Student: The target is the putative arsenical resistance operon repressor ArsR from Halobacterium salinarum.

Its sequence: MSSTERLQRYLTDERGGCGDEEVAQRLDELEELDAAAGGPALEADVGVLSALANETRYKIIRILHIAGEELCVCEFSPLLDVSDSAISHSLSQLTEAGLVTRRKDGKWRKYQTTMRGDALLVALNGSRR

The starting minibinder: GSSSSDEDEAQLDADVRAFADTARQAMRVARRHIKRNGGSLSDEDRRIFRAMVEAALAPYADVMTDKFKRKVRRALQ

The predicted pose of the binder on its target:
């Protein structure tokens, strides 16, 4: 059975009868949903979520969010059981995702959350009821 | 009241605390970025801030009574 035949059976069950015109209209509605769900926003959002989908990276941005100030790699080292290079790599991934910014201050690189980074964490904290 | 009524009041107070905590976090974030940007939010940051508030506070929409609002205002003083 084709996917269209299966959809027509479903619509018949749900709506008490379903002709070709009703199936065509529903397919148009579904295509609008597909278009709205896709595109550059989908790819960008997956990139952001992928940057957060790691316990160490997520803990790093949580520390920055809670601190509310710039921190350097050296300030994460006493807190985390990972190498300085792993911390630096994590911060770069968060920076590439637009969740953290980096600023050079002499020989030190300092990091802080962007508004988007802070907003995502507040939303996660607040929506957790 | 009944034990159901006591549970409703306990849930109200828990919701007030969680809402107030979330509101404080949102205000801290806003003040932080206003200060970083020399006294205002960019249009993009303002849009992000609104979205954050809406998402974080959506769970409380069905309990947003006048009593709830008064308790929240007092908690935020």
């Amino acid at each position: 059975m084709s996917s269209t035949e299966r959809l027509q059976r479903y619509l018949t069950d749900e709506r008490g009868g379903c002709g070709d015109e009703e199936v065509a209209q529903r397919l148009d509605e579904l295509e609008e949903l597909d278009a709205a769900a896709g595109g550059p926003a989908l790819e960008a959002d997956v990139g952001v979520l992928s940057a957060l989908a790691n316990e160490t990276r997520y803990k790093i941005i949580r520390i920055l969010h809670i601190a509310g100030e710039e921190l350097c790699v050296c300030e994460f080292s006493p807190l985390l059981d990972v190498s300085d290079s792993a911390i630096s790599h994590s911060l770069s991934q968060l920076t590439e995702a637009g969740l953290v910014t980096r600023r050079k201050d002499g020989k030190w690189r300092k990091y802080q959350t962007t508004m988007r980074g802070d907003a995502l964490l507040v939303a996660l904290n607040g929506s957790r009821r | 009241g009944s034990s159901s009524s006591d549970e409703d009041e306990a849930q109200l107070d828990a919701d007030v605390r969680a809402f107030a905590d979330t509101a404080r976090q949102a205000m801290r974030v806003a003040r932080r970025h206003i200060k970083r940007n020399g006294g205002s939010l960019s249009d993009e940051d303002r849009r992000i801030f609104r979205a954050m508030v809406e998402a974080a506070l959506a769970p409380y929409a069905d309990v947003m009574t006048d009593k709830f609002k008064r308790k929240v205002r007092r908690a935020l003083q």

Tutor: All structures and binding effects described here are computed predictions, not laboratory measurements.

Student: Does the variant with binder Arg36 to His and Met52 to Trp hold the target more tightly?

Tutor: Seemingly not; its predicted grip loosens. In the starting design, Arg36 on helix 1 hydrogen-bonds to the target's Gln112 and Thr113 backbone, while Met52 on helix 2 rests against target Ala119 and Val122. The variant cannot be placed reliably, so neither substitution can be singled out.

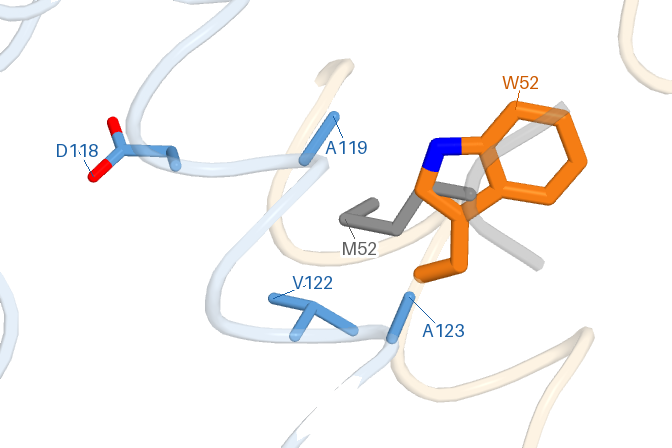
Met52 to Trp, with the old side chain gray, the new one orange, and target Asp118, Ala119, Val122 and Ala123 blue. Dashes in these pictures mark polar contacts in a single prediction; the text follows the consensus of the predictions, so the two can differ.

Student: What happens to affinity with Arg36 to Tyr and Met52 to Asn?

Tutor: Predicted affinity falls. The same interface residues are replaced, and again there is no dependable binding geometry to interpret. The starting design remains the incumbent, the best so far.

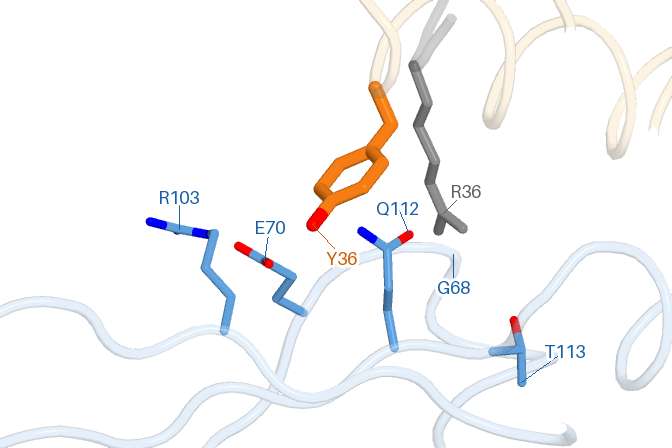
Arg36 to Tyr, with target Gly68, Gln112 and Thr113.

Student: How does Ala30 to Glu with Arg32 to Ile fare against the incumbent?

Tutor: About equally, by prediction. On helix 1, position 30 has no lasting target contact. Ile32 only grazes target Gly68, giving up arginine's salt bridge to Asp118 and hydrogen bond to the His65 backbone. Binder Arg28 now bonds to the backbone of target His65 and Ile66, which may compensate.

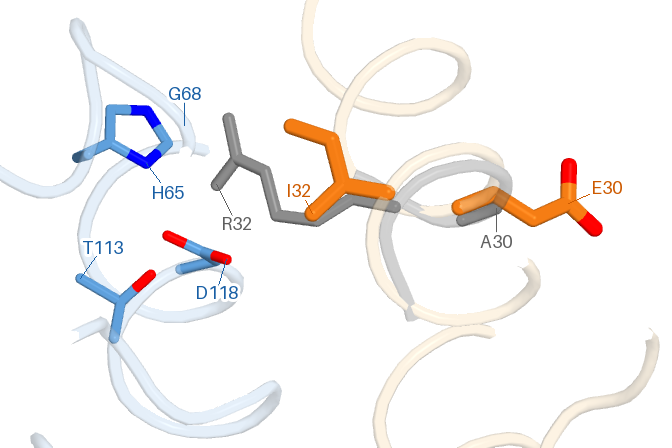
Arg32 to Ile and Ala30 to Glu, with target His65, Gly68 and Asp118.

Student: Do Ala30 to Glu, Lys35 to Arg and Phe49 to Leu tighten the hold?

Tutor: Seemingly not; the modelled grip stays similar. Positions 30 and 35 stay off the interface, and on helix 2, leucine takes over phenylalanine's hydrophobic contact with target Met115. Binder Arg17 also comes near the similarly charged target Arg129.

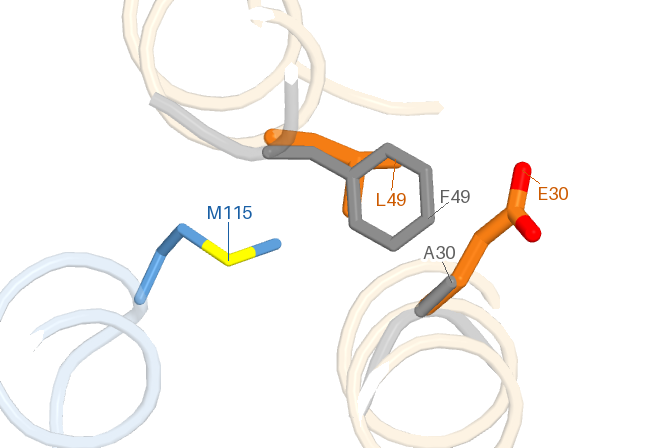
Phe49 to Leu and Ala30 to Glu, with target Met115.

Student: What do Ala56 to Gly and Lys67 to Arg do to affinity?

Tutor: Computed affinity holds steady. Gly56 on helix 2 just brushes target Gly126, where alanine has no stable contact, and position 67 on helix 3 stays out of contact. Binder His33 gains a hydrogen bond to the target's Met115 backbone, without evident benefit.

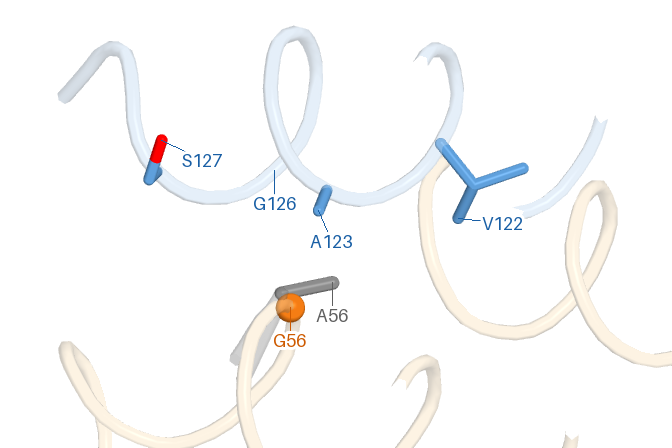
Ala56 to Gly, with target Ala123, Gly126 and Ser127.

Student: How does the variant with Gln25 to Glu and Met52 to Phe compare?

Tutor: It is predicted to fare about equally. Glu25 on helix 1 keeps glutamine's contacts with target Val122 and Asn125 and adds a hydrogen bond to His65. Phe52 keeps target Ala119 and trades Val122 for Arg116 and Leu120. Extra contacts need not improve a design, and the incumbent is unchanged.

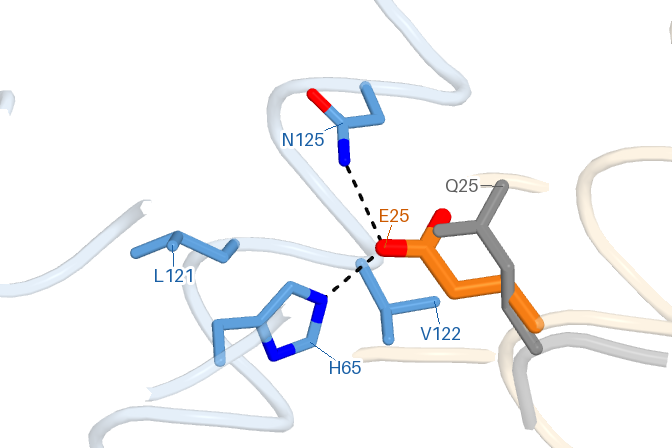
Gln25 to Glu, with target His65, Val122 and Asn125.

Student: Does combining Arg32 to Ile with Ala56 to Gly give a tighter hold?

Tutor: Seemingly yes; the predicted grip is slightly tighter, and this becomes the incumbent. Position 32 again loses its polar contacts while binder Arg28 engages the backbone of target His65 and Ile66. Gly56 makes no steady contact. Each substitution also appears in an earlier, neutral variant, and the contacts do not explain this small gain.

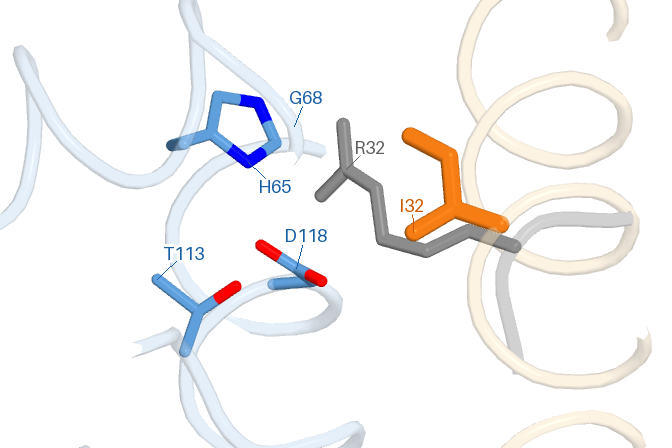
Arg32 to Ile, with target His65, Gly68 and Asp118.

Student: What happens to affinity when Asp6 to Pro and Met52 to Gly are introduced?

Tutor: Predicted affinity rises, and both are carried forward. Position 6, early in helix 1, stays off the target. Gly52 only skims target Ala119, Val122 and Ala123, and binder Glu44 loses a salt bridge to target Arg116. However, binder Thr22 now meets target Gly126, and binder Gln25 switches its hydrogen bond from target Asn125 to His65. Removing methionine's bulk may let the helices settle differently, though proline could contribute too.

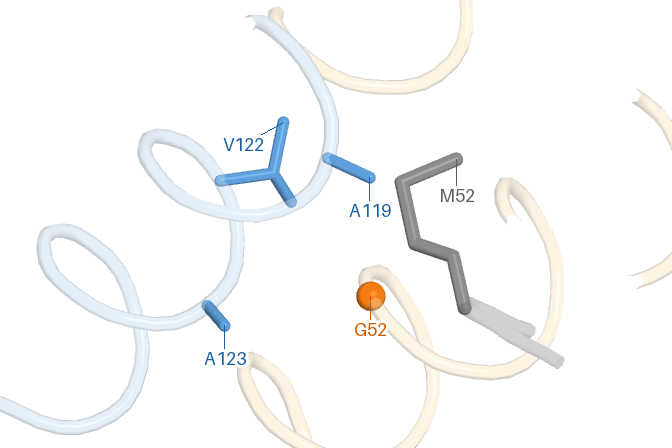
Met52 to Gly, with target Ala119, Val122 and Ala123.

Student: How does Asp15 to Gln with Phe49 to Val fare?

Tutor: Worse than the incumbent, in the model. Neutral Gln15 on helix 1 loses aspartate's salt bridge to target Arg129. Val49 still touches target Met115, but binder Ile32 and Ile48 lose their packing against target Gly68 and Arg116, respectively. Either the lost charge or valine, which is short and less suited to helices, could be responsible.

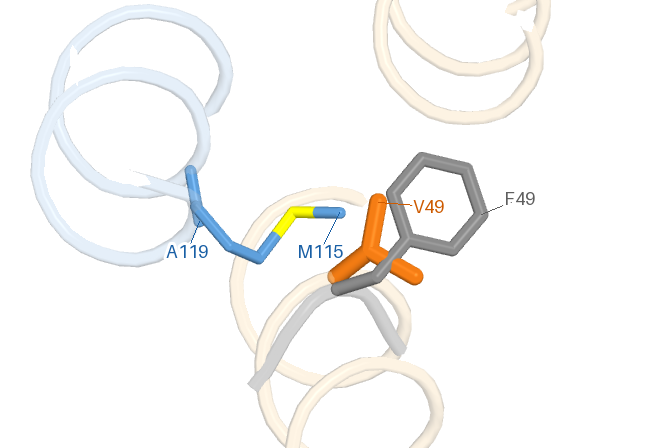
Phe49 to Val, with target Met115 and Ala119.

Student: Does the variant with Phe49 to Trp and Ala55 to Gly hold on more tightly?

Tutor: Seemingly not; its expected grip stays similar. Tryptophan lies against target Met115 as phenylalanine does, suggesting room for a large ring. Gly55 on helix 2 keeps only a trace of alanine's contact with target Ala123. Neither is kept.

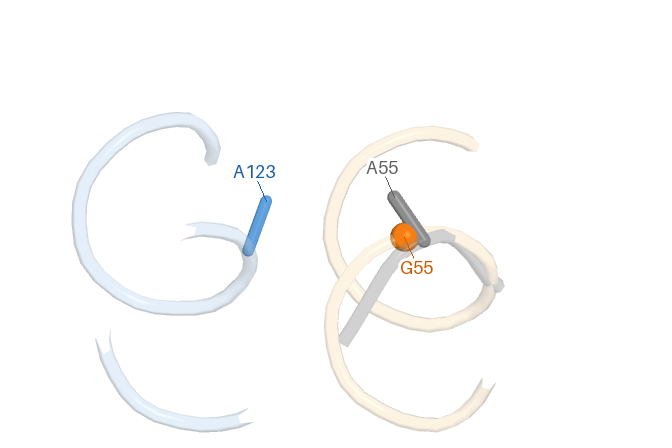
Ala55 to Gly, with target Ala123.

Student: What becomes of affinity with Arg28 to Gln, His33 to Lys and Arg36 to Ser?

Tutor: Predicted affinity falls sharply. In the incumbent, Arg28 bonds to the target backbone from His65 to Ala67, His33 bonds to target Asp118 and sits against Thr114 and Met115, and Arg36 holds target Gln112 and Thr113. The variant has no trustworthy placement, so disruption of this helix 1 network is a likely but unconfirmed cause.

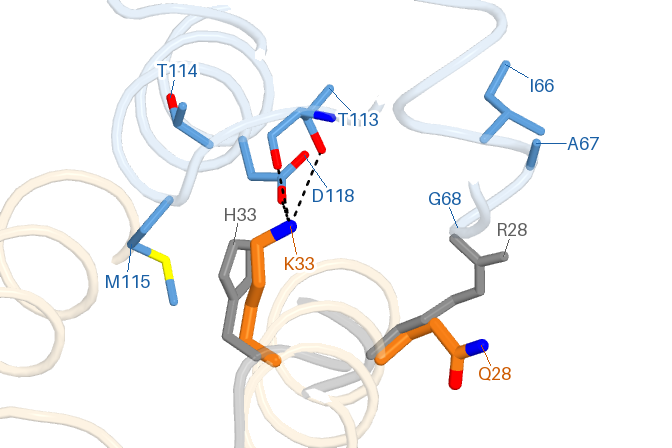
His33 to Lys and Arg28 to Gln, with target Ile66, Ala67, Thr114, Met115 and Asp118.

Student: How do Phe49 to Leu and Asp66 to Pro fare together?

Tutor: Slightly better by prediction, making a new incumbent. Leu49 preserves the contact with target Met115, and binder position 66 on helix 3 stays off the interface. A backbone-to-backbone hydrogen bond appears between binder Gly56 and target Ser127. It may help, but cannot be assigned to either substitution.

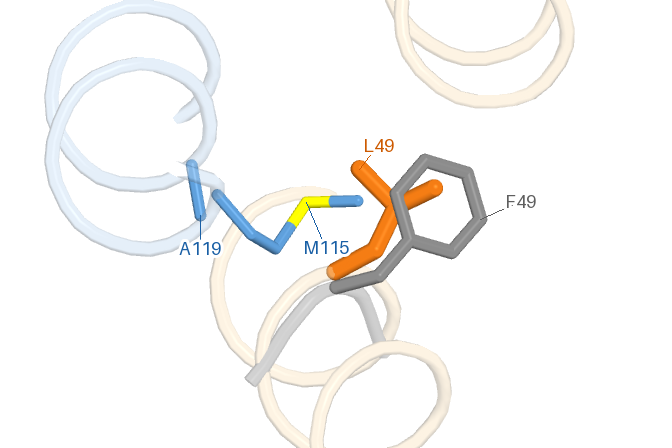
Phe49 to Leu, with target Met115 and Ala119.

Student: Is the hold tighter with Thr22 to Ser, Arg28 to Tyr and His33 to Tyr?

Tutor: Seemingly not; the modelled grip loosens greatly. Ser22 weakens threonine's contact with target Gly126. Tyr28 bonds to the target backbone at Ile66 and Ala67 instead of His65 and Ile66. Tyr33 keeps the bond to target Asp118 and adds others to the backbone from Thr113 to Met115. These contacts hardly explain so large a drop; the lost charge or bulkier rings may matter.

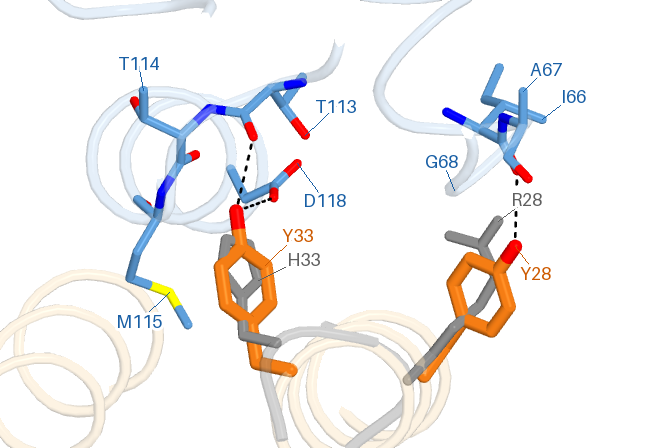
His33 to Tyr and Arg28 to Tyr, with target Ile66, Ala67, Met115 and Asp118.

Student: What happens to affinity with Arg36 to Leu and Ala55 to Val?

Tutor: Computed affinity falls steeply. Leucine's side chain cannot form arginine's hydrogen bonds to the target strand at Gln112 and Thr113, and scarcely reaches Gln112. Val55 presses on target Ala123, which alanine only brushes here. The bonds from binder Arg28 to target Ile66 and binder Gly56 to target Ser127 also vanish. Both substitutions may contribute.

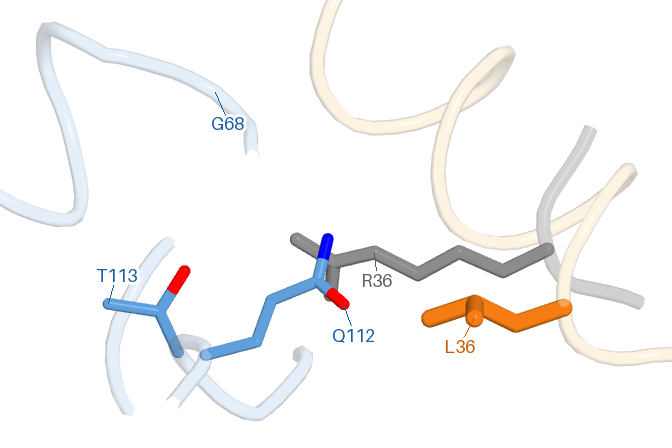
Arg36 to Leu, with target Gly68, Gln112 and Thr113.

Student: And how does Arg36 to Asn with Ala55 to Thr fare?

Tutor: It is predicted to fare worse. Asn36 still hydrogen-bonds to target Gln112, but loses the packing there and the bond to the Thr113 backbone. Thr55 leans on target Ala123. Arginine's reach probably matters as well as its polarity, although added bulk at 55 is another possible cause.

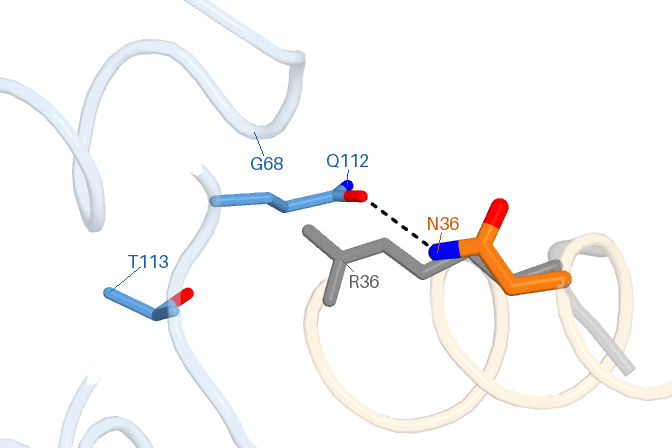
Arg36 to Asn, with target Gly68, Gln112 and Thr113.

Student: Does the variant with Ala23 to Val and Leu49 to Tyr grip more tightly?

Tutor: Seemingly not; its predicted grip loosens. Position 23 on helix 1 has no steady target contact either way. Tyr49 still meets target Met115, now joined by binder Leu41, but binder Gly56 loses its bond to target Ser127. Since tryptophan is tolerated at 49, tyrosine's hydroxyl is a likelier problem than its size.

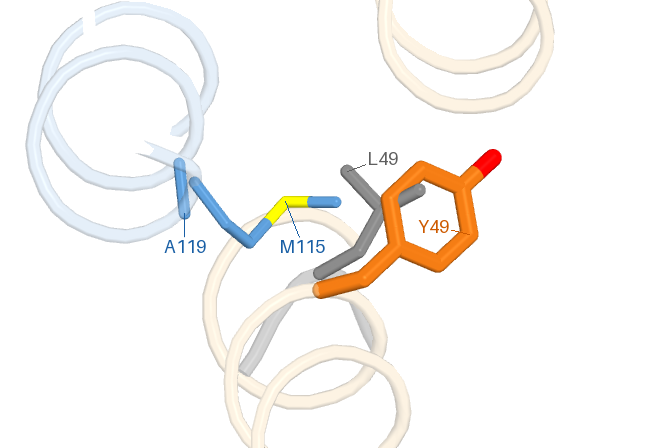
Leu49 to Tyr, with target Met115 and Ala119.

Student: What does Arg28 to Phe with Leu49 to Tyr do to affinity?

Tutor: Modelled affinity falls. Phe28 lies against target Ala67 and Gly68, but cannot donate arginine's hydrogen bonds to the His65 and Ile66 backbone. Tyr49 keeps target Met115, and the bond from binder Gly56 to target Ser127 is again lost, so phenylalanine cannot be blamed alone.

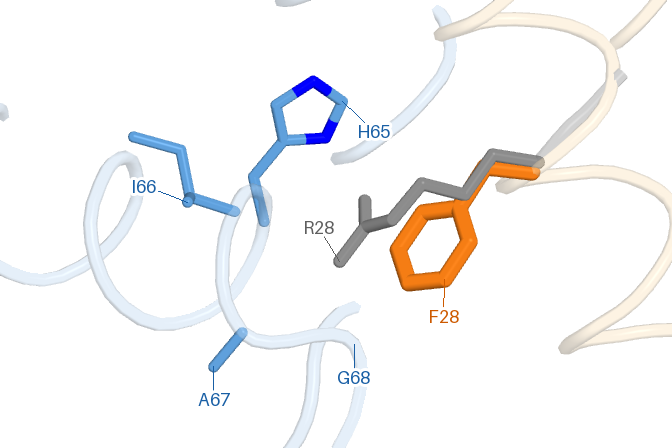
Arg28 to Phe, with target His65, Ile66, Ala67 and Gly68.

Student: How does the variant with Ala23 to Val, Ala30 to Glu and Asp43 to Pro fare?

Tutor: Slightly better in the prediction, and it becomes the incumbent. None of these positions contacts the target steadily, before or after, so contacts offer no explanation. Proline near the start of helix 2 might steady the fold. Val23's presence here also points toward Tyr49 as the problem in their earlier pairing.

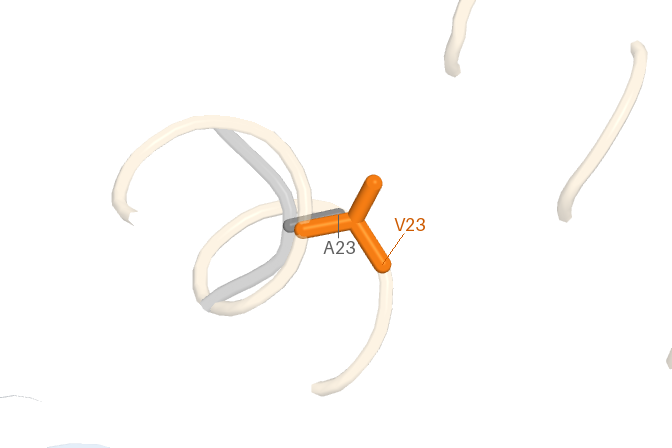
Ala23 to Val, with no target residue near enough to be drawn.

Student: Which design is best overall?

Tutor: This incumbent, predicted to be far better than the start, with moderate confidence in its interface. It carries Asp6 to Pro, Ala23 to Val, Ala30 to Glu, Arg32 to Ile, Asp43 to Pro, Phe49 to Leu, Met52 to Gly, Ala56 to Gly and Asp66 to Pro.

Its sequence: GSSSSPEDEAQLDADVRAFADTVRQAMRVERIHIKRNGGSLSPEDRRILRAGVEAGLAPYADVMTPKFKRKVRRALQ

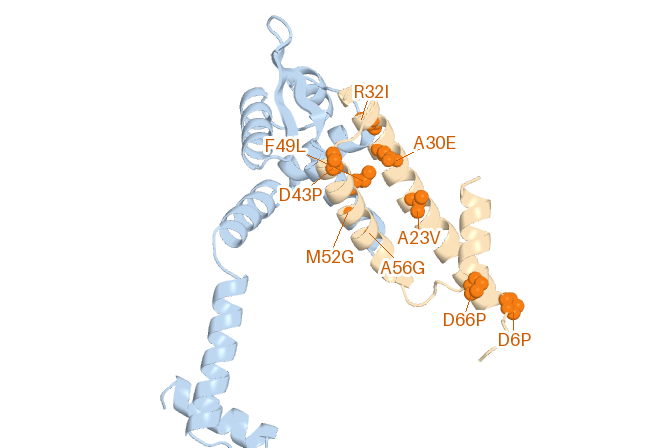
The final complex, with the target pale blue, the binder pale orange and side chains that differ from the start as orange spheres.

Student: What does this target want from a binder?

Tutor: The predictions favor hydrogen-bond donors along helix 1: long arginines at 28 and 36, reaching the target's His65 and Ile66 backbone and its strand at Gln112 and Thr113, and histidine at 33 for target Asp118. Every variant replacing any of these does worse, though always alongside other substitutions.

They also favor surrounding target Met115 with binder Val29, His33, Asp45, Ile48 and a sizeable hydrophobic residue such as leucine at 49. Binder Thr22, Gln25, Ile32 and Pro59 extend the packing. Facing the target helix from Ala119 to Ser127, the best design uses small residues, Gly52, Ala55 and Gly56, with Gly56 bonding through its backbone.

With the same caution about combined substitutions, the predictions favor avoiding valine or tyrosine at 49, branched side chains at 55, loss of the charge at 15, and aromatic or shorter replacements for Arg28 and Arg36.